# Mutations in a nanobody designed against elongation factor 1-beta

The target is elongation factor 1-beta from a Candidatus Bathyarchaeota archaeon.

Target sequence: MKERLVMVQLKIFPENNEVNLEKLKRDITSVLPQTMNIKKIVEEDLAYGYKVLKAFITMPEETEGGTTKLEEIISSVSGVTQVDVELVWRYEF

Starting nanobody, numbered sequentially along the chain: QVQLVESGGGLVRTGGSLRLSCAASGSTLRNYVVKWYRQAPGLQREWIATIAGDVFEDYASSVEGRFTGSRENEETVYLYLNNLEPEDTAVYYCEVFDYRRKRSYWGQGTQVTVSS

Folding the sequences together gives this model.
């Protein structure tokens, strides 16, 4: 039986406007377990020279700890100051 | 608890267009991703679109290129149906999912009928 996935839309706040966003994206990718997969990351201008990342990450619906697990993993990445889960939905593919 | 209302269905000729609406009764859809489904007589309900905002939209191959979702305000999500064919005849439903409760909420549907 195929495992049901959810898509999680997150906003990821870099520590400051000097954080290398390309390196940050790579670091986030490297810390995710194999069950969590990035489908899209875009940069959003928030204020003069400061950008945030909007990320779309799939995970099993029954992930232990839910979205809190995903938040904790991404928050551990150097240069990340805040992670907000914005939306969650069942993923169709 | 979310109560959804679909509207905008009707009878159109092949090649015609309609705009469907999905709204929450007494509430907004700001914090929800809206999915669209349809069900033709005697068939299973079919997922056709996911409208998650301005940077993530997804469509079933049967409707891609013809149907377009839009979030024009916080209260209503639209689905534009273009170049309609008789095979698009169905009841169209919108759905939202509450992850904390693991529960889906559905509207009662709006009928779309496409004549030759």
């Amino acid at each position: 039986m195929k495992e049901r996935l959810v898509m999680v839309q997150l906003k990821i706040f870099p520590e400051n406007n000097e954080v290398n966003l390309e390196k940050l994206k790579r670091d986030i990718t490297s810390v995710l377990p194999q069950t969590m997969n990035i489908k899209k990351i875009v940069e959003e201008d928030l204020a003069y020279g400061y950008k945030v990342l909007k990320a779309f990450i799939t995970m099993p619906e029954e992930t232990e700890g839910g979205t809190t697990k995903l938040e904790e993993i991404i928050s551990s990445v150097s240069g990340v100051t805040q992670v907000d889960v914005e939306l969650v939905w069942r993923y169709e593919f | 608890q979310v109560q959804l209302v679909e509207s905008g269905g009707g009878l159109v000729r092949t090649g015609g267009s309609l705009r469907l609406s999905c709204a929450a009764s007494g509430s907004t859809l700001r914090n929800y991703v809206v999915k669209w489904y349809r069900q033709a007589p005697g068939l299973q309900r079919e997922w056709i679109a996911t409208i998650a905002g301005d940077v993530f939209e997804d469509y079933a191959s049967s409707v891609e290129g013809r149907f377009t979702g839009s979030r024009e305000n916080e209260e209503t999500v639209y689905l534009y149906l273009n170049n309609l064919e008789p095979e698009d005849t169905a009841v169209y439903y919108c759905e939202v999912f509450d992850y904390r409760r693991k529960r889906s909420y559905w509207g009662q549907g709006t009928q779309v009928t496409v004549s030759s």

All structures and effects on binding are a prediction model's presumably reasonable guesses, not measurements.

## F56→L/F97→L

The predicted verdict on F56→L/F97→L is a loss. Binder F56, in CDR2, rests against target M7, F56 and W89, while binder F97, in CDR3, meets target W89 and R90. Replacing both rings with leucines leaves no reliable pose, perhaps because too much packing surface disappears. The starting design remains the parent, which is replaced only when a variant improves on it.

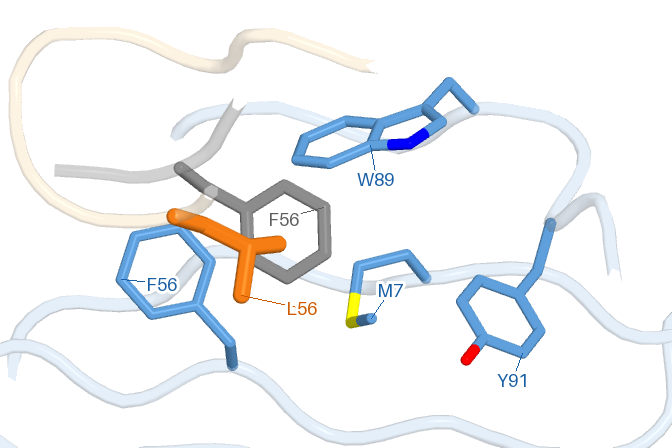
Binder F56→L near target M7, F56 and W89, with the old side chain gray, the new one orange and target residues blue. Each close-up shows one of several predicted models, with close polar atoms joined by dashes; some don't hold up in repeat predictions, and the text doesn't count them.

## T50→Y

Taken alone, T50→Y is expected to bind less tightly than the parent. The small CDR2 threonine lies against target W89. With tyrosine the binder cannot be placed with confidence, suggesting little room for a ring here.

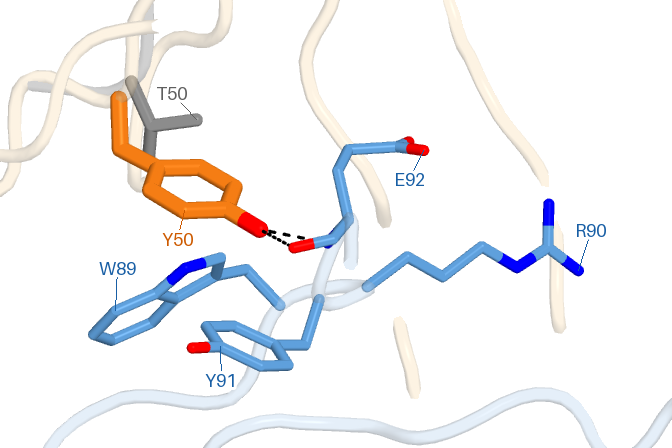
Binder T50→Y with target W89, R90, Y91 and E92.

## N31→W/Y32→V

N31→W/Y32→V is predicted to reduce affinity. Both CDR1 positions only graze target L87 before and after, and tryptophan adds a faint touch on target E86. The cost may be indirect: binder F97 leaves target W89, and binder Y99 loses its hydrogen bond to the backbone of target E61.

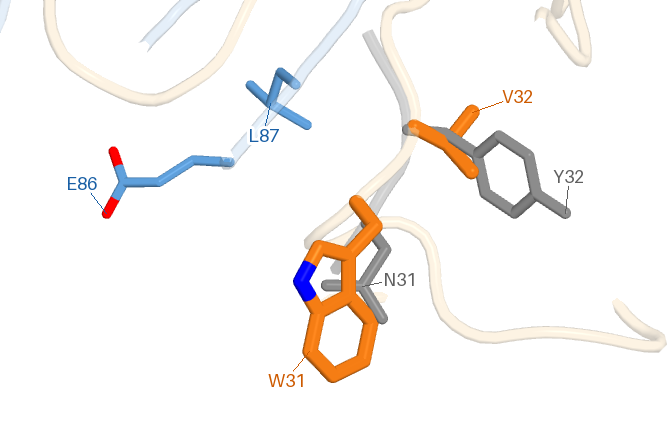
Binder N31→W/Y32→V beside target E86 and L87.

## F97→M

For F97→M, computed affinity stays about level. Methionine keeps the packing on target W89 but not R90, and the pose shifts. Binder W47 gains target F93, while binder V33 and Y99 lose contacts, so the changes may cancel. The parent stays.

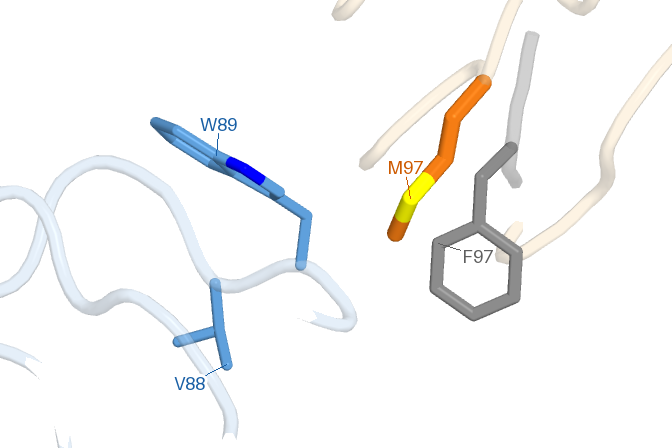
Binder F97→M near target V88 and W89, with the old binder laid onto the new pose.

## V33→W

In brief, the prediction for V33→W is far worse. The CDR1 valine fits against target L87 and W89. The much larger indole probably crowds this spot, and no dependable pose emerges.

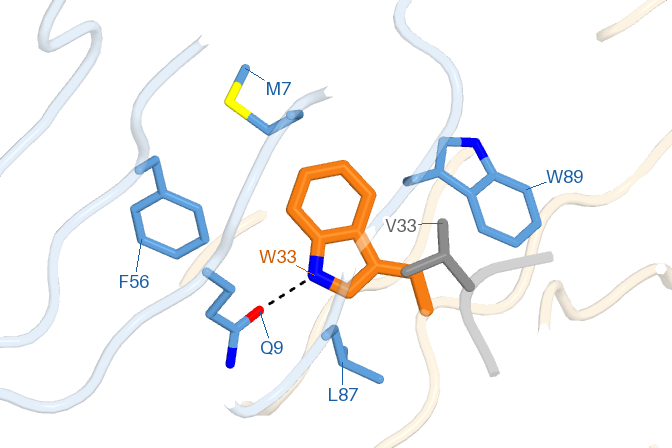
Binder V33→W among target M7, Q9, F56, L87 and W89.

## A52→I/F56→I

A52→I/F56→I is probably indistinguishable from the parent in modelled affinity. Binder position 52 still meets target W89, but binder I56 keeps only target F56, giving up M7 and W89. Binder T50 also leaves target W89. New packing between binder V55 and target K40 may partly compensate. Neither mutation is kept.

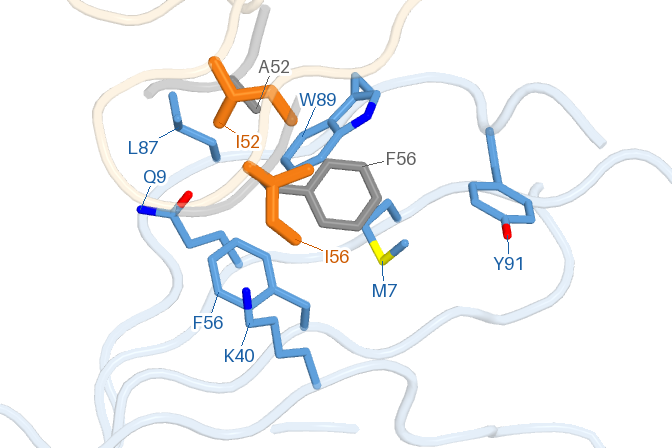
Binder A52→I/F56→I with target M7, K40, F56 and W89.

## F56→Y/D58→E

The computed verdict on F56→Y/D58→E is a gain. Tyrosine preserves the ring's packing on target M7, F56 and W89. Binder D58 has no steady contact, whereas the longer glutamate just reaches target Y91, and binder W47 now meets target F93. The credit cannot be assigned to either mutation, and both enter the parent.

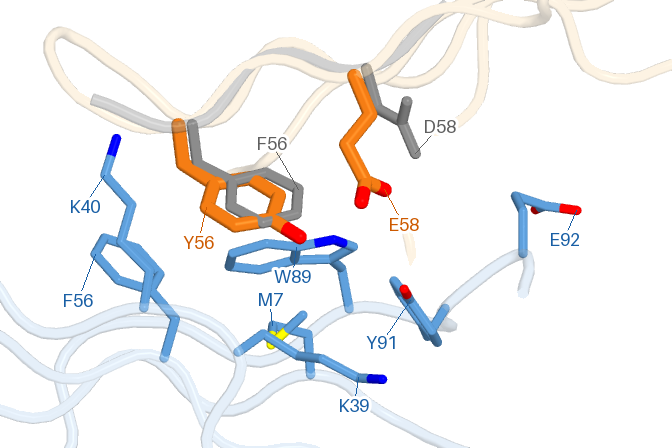
Binder F56→Y/D58→E with target M7, F56, W89 and Y91.

## V55→D

On its own, V55→D is expected to bind more tightly than the parent. This CDR2 position retains its backbone hydrogen bond to target K40 and its packing on target F56. Aspartate adds packing and a salt bridge with target K54, which apparently outweigh the nearby negative charge of target E44. The mutation is carried forward.

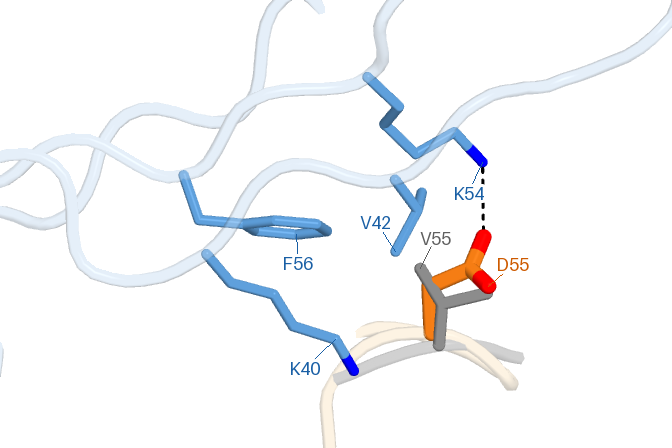
Binder V55→D with target K40, V42, K54 and F56.

## D55→F/Y56→V

Compared with the parent, D55→F/Y56→V is predicted to lower affinity. Phenylalanine lies on target V42, K54 and F56 but forfeits the salt bridge and backbone hydrogen bond, while valine falls short of target M7. The added nonpolar surface at binder position 55 seems insufficient compensation.

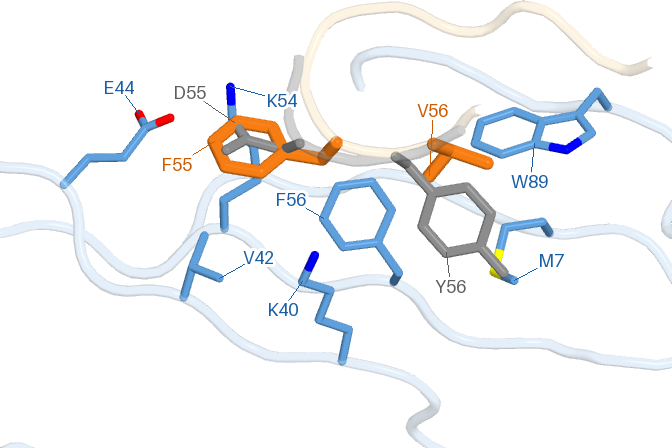
Binder D55→F/Y56→V with target M7, V42, K54, F56 and W89.

## Y56→I/F97→Q

With Y56→I/F97→Q, computed affinity falls sharply. Both binder rings that meet target W89 are removed, and no trustworthy pose remains. Isoleucine is tolerated in the earlier A52→I/F56→I variant, so the polar glutamine or the combined loss may be responsible.

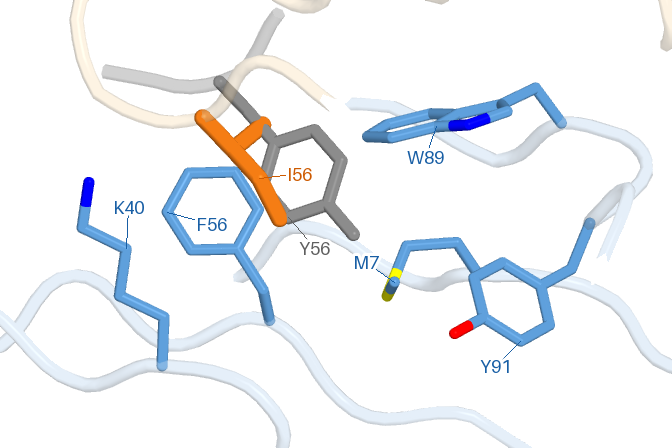
Binder Y56→I with target M7, K40, F56 and W89.

## F97→W

In a word, the prediction for F97→W is worse. Tryptophan keeps target W89 and R90 and adds V6 and E61, and binder E95 gains a salt bridge to target R90. However, binder Y99 loses target G66 and its hydrogen bond to target E61, binder E58 leaves target F93, and binder K35 nears the like-charged target R90. Accommodating the larger ring in this parent seems to cost more than it returns.

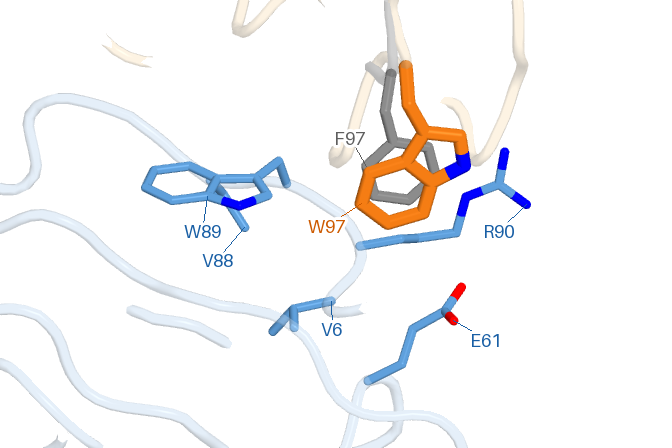
Binder F97→W with target V6, E61, W89 and R90.

## Y99→Q/S104→Y

Y99→Q/S104→Y is modelled as probably looser than the parent. In CDR3, binder Y99 covers target V6, E61, G66, T67 and V88. Glutamine trades this for packing on target L87 and a hydrogen bond to the backbone of target V88. Binder position 104 only brushes target R90 either way, making the lost ring the likelier cause.

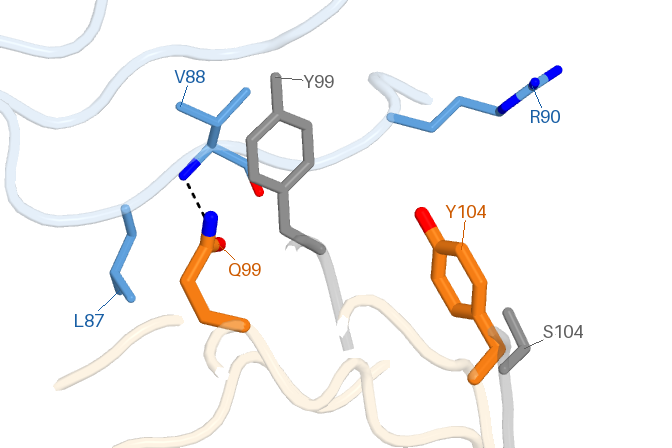
Binder Y99→Q/S104→Y near target L87, V88 and R90, with the old binder laid onto the new pose.

## D55→L/Y99→M

The predicted verdict on D55→L/Y99→M is a large loss. Leucine preserves the backbone bond and packing but cannot form the salt bridge with target K54. Methionine retains only target V6 and V88 from the tyrosine's patch, and binder F97 and K102 also lose contacts. Weakening CDR2 and CDR3 together probably compounds the damage.

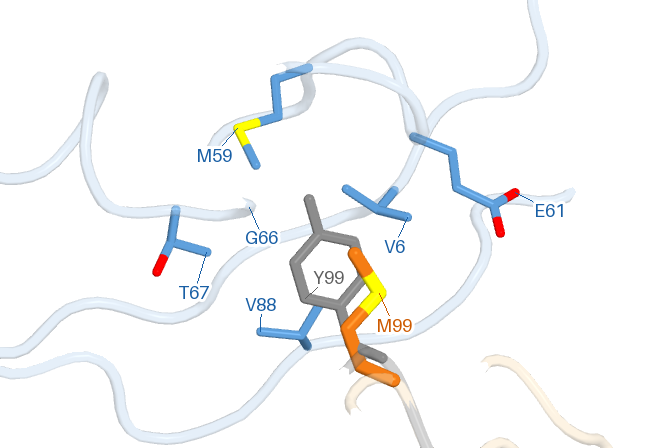
Binder Y99→M with target V6, E61, G66, T67 and V88.

## Y59→F

Taken alone, Y59→F is expected to bind about as tightly as the parent. Either ring at this CDR2 position merely skims target F93, so the hydroxyl appears to contribute little. The tyrosine stays.

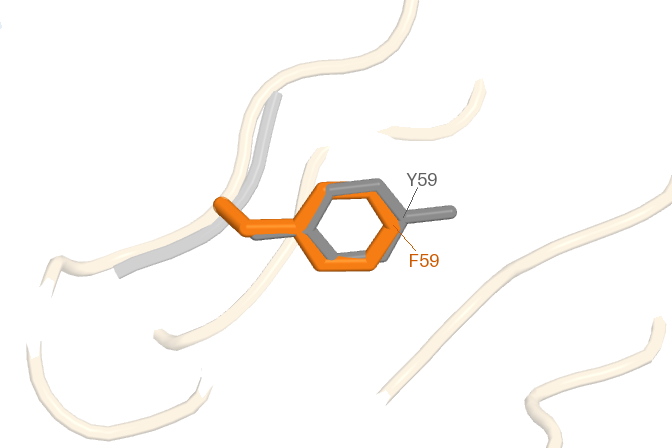
Binder Y59→F, with no target residue close enough to be drawn.

## Y99→S

Y99→S is predicted to weaken binding. Serine reduces the tyrosine's broad packing and hydrogen bond to a light touch on target V88, and binder V33 and T50 lose packing too. New contacts between binder E58 and target Y91 apparently cannot make up the difference.

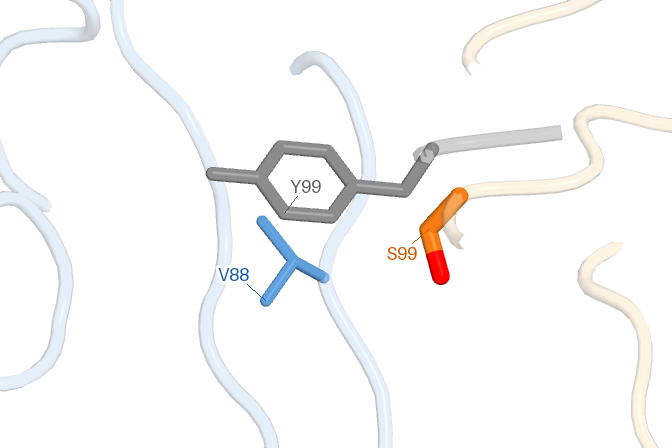
Binder Y99→S beside target V88, with the old binder laid onto the new pose.

## V33→A/F97→W

With V33→A/F97→W, computed affinity rises. Tryptophan again spans target V6, E61, W89 and R90, while alanine keeps target W89 and releases L87. Binder K35 gains packing on target W89, and binder Y56 on target K40, although binder Y99 again loses its hydrogen bond. Since F97→W alone fares worse in the same parent, alanine makes the difference, possibly by leaving room for the interface to settle around the indole. Both mutations are carried forward.

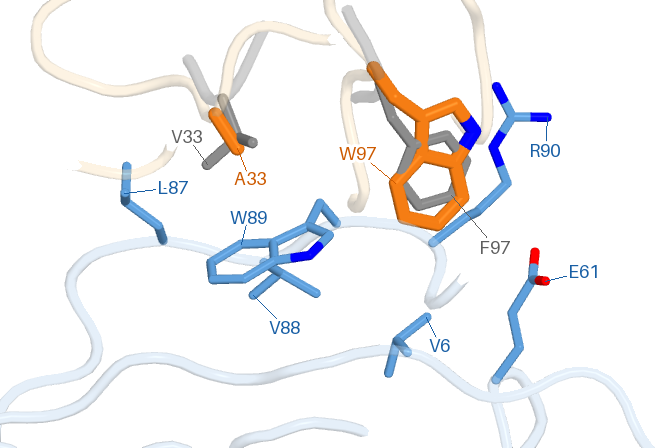
Binder V33→A/F97→W with target V6, E61, L87, W89 and R90.

## Y99→S/S104→A

The prediction for Y99→S/S104→A is, in short, far worse. Serine holds target V88 but loses T67, and binder W97 slips off target V6. In this parent, binder S104 hydrogen-bonds to target R90, which alanine's side chain cannot do. Both losses plausibly contribute.

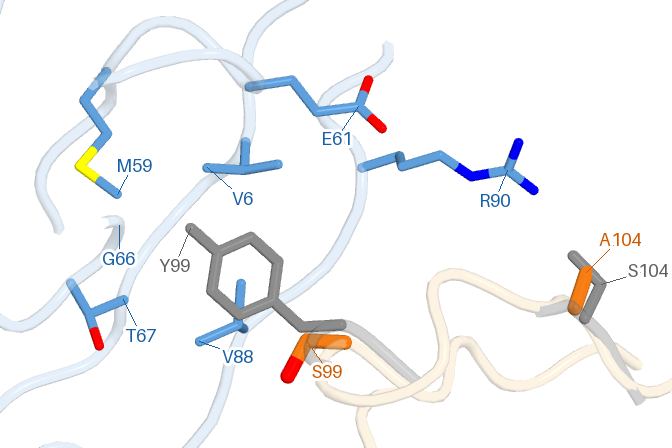
Binder Y99→S/S104→A with target V6, T67, V88 and R90.

## E95→Y

E95→Y is modelled as probably looser than the parent. The CDR3 glutamate forms a salt bridge with target R90, which tyrosine hardly reaches. Binder K35 also loses its packing on target W89 and its salt bridge to target E92, suggesting that these charges work as a network.

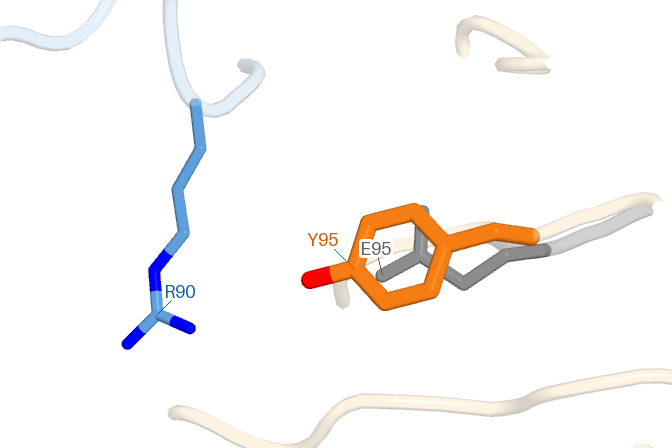
Binder E95→Y beside target R90.

## The resulting design and what the target favors

The best design carries V33→A/V55→D/F56→Y/D58→E/F97→W and is predicted to bind far better than the start, through a confidently modelled interface.

Final sequence: QVQLVESGGGLVRTGGSLRLSCAASGSTLRNYAVKWYRQAPGLQREWIATIAGDDYEEYASSVEGRFTGSRENEETVYLYLNNLEPEDTAVYYCEVWDYRRKRSYWGQGTQVTVSS

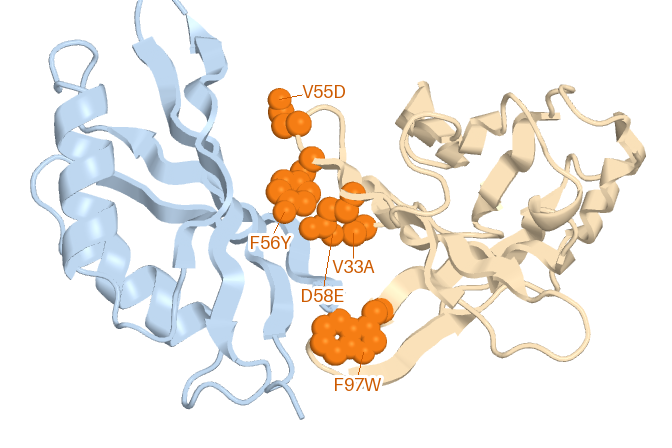
The final complex, with the target pale blue, the binder pale orange and side chains that differ from the start as orange spheres.

The predictions favor a binder that surrounds target W89 with a mixture of small and aromatic side chains. Binder positions 33 and 50 do best small, position 56 suits tyrosine, and position 97 benefits from tryptophan when paired with alanine at 33. A tyrosine at binder position 99 covers the neighboring patch at target T67 and V88.

Around this core, they favor complementary polar groups: binder D55 for target K54, binder E95 and S104 for target R90, and binder K35 and Y37 for target E92, although these last two binder residues are never varied. Binder W47 and E58 extend the packing to target F93.

They disfavor large rings at binder positions 33 and 50, removing the rings at 56 and 97 together, shrinking Y99, and exchanging the acids at 55 and 95 for hydrophobic or aromatic side chains.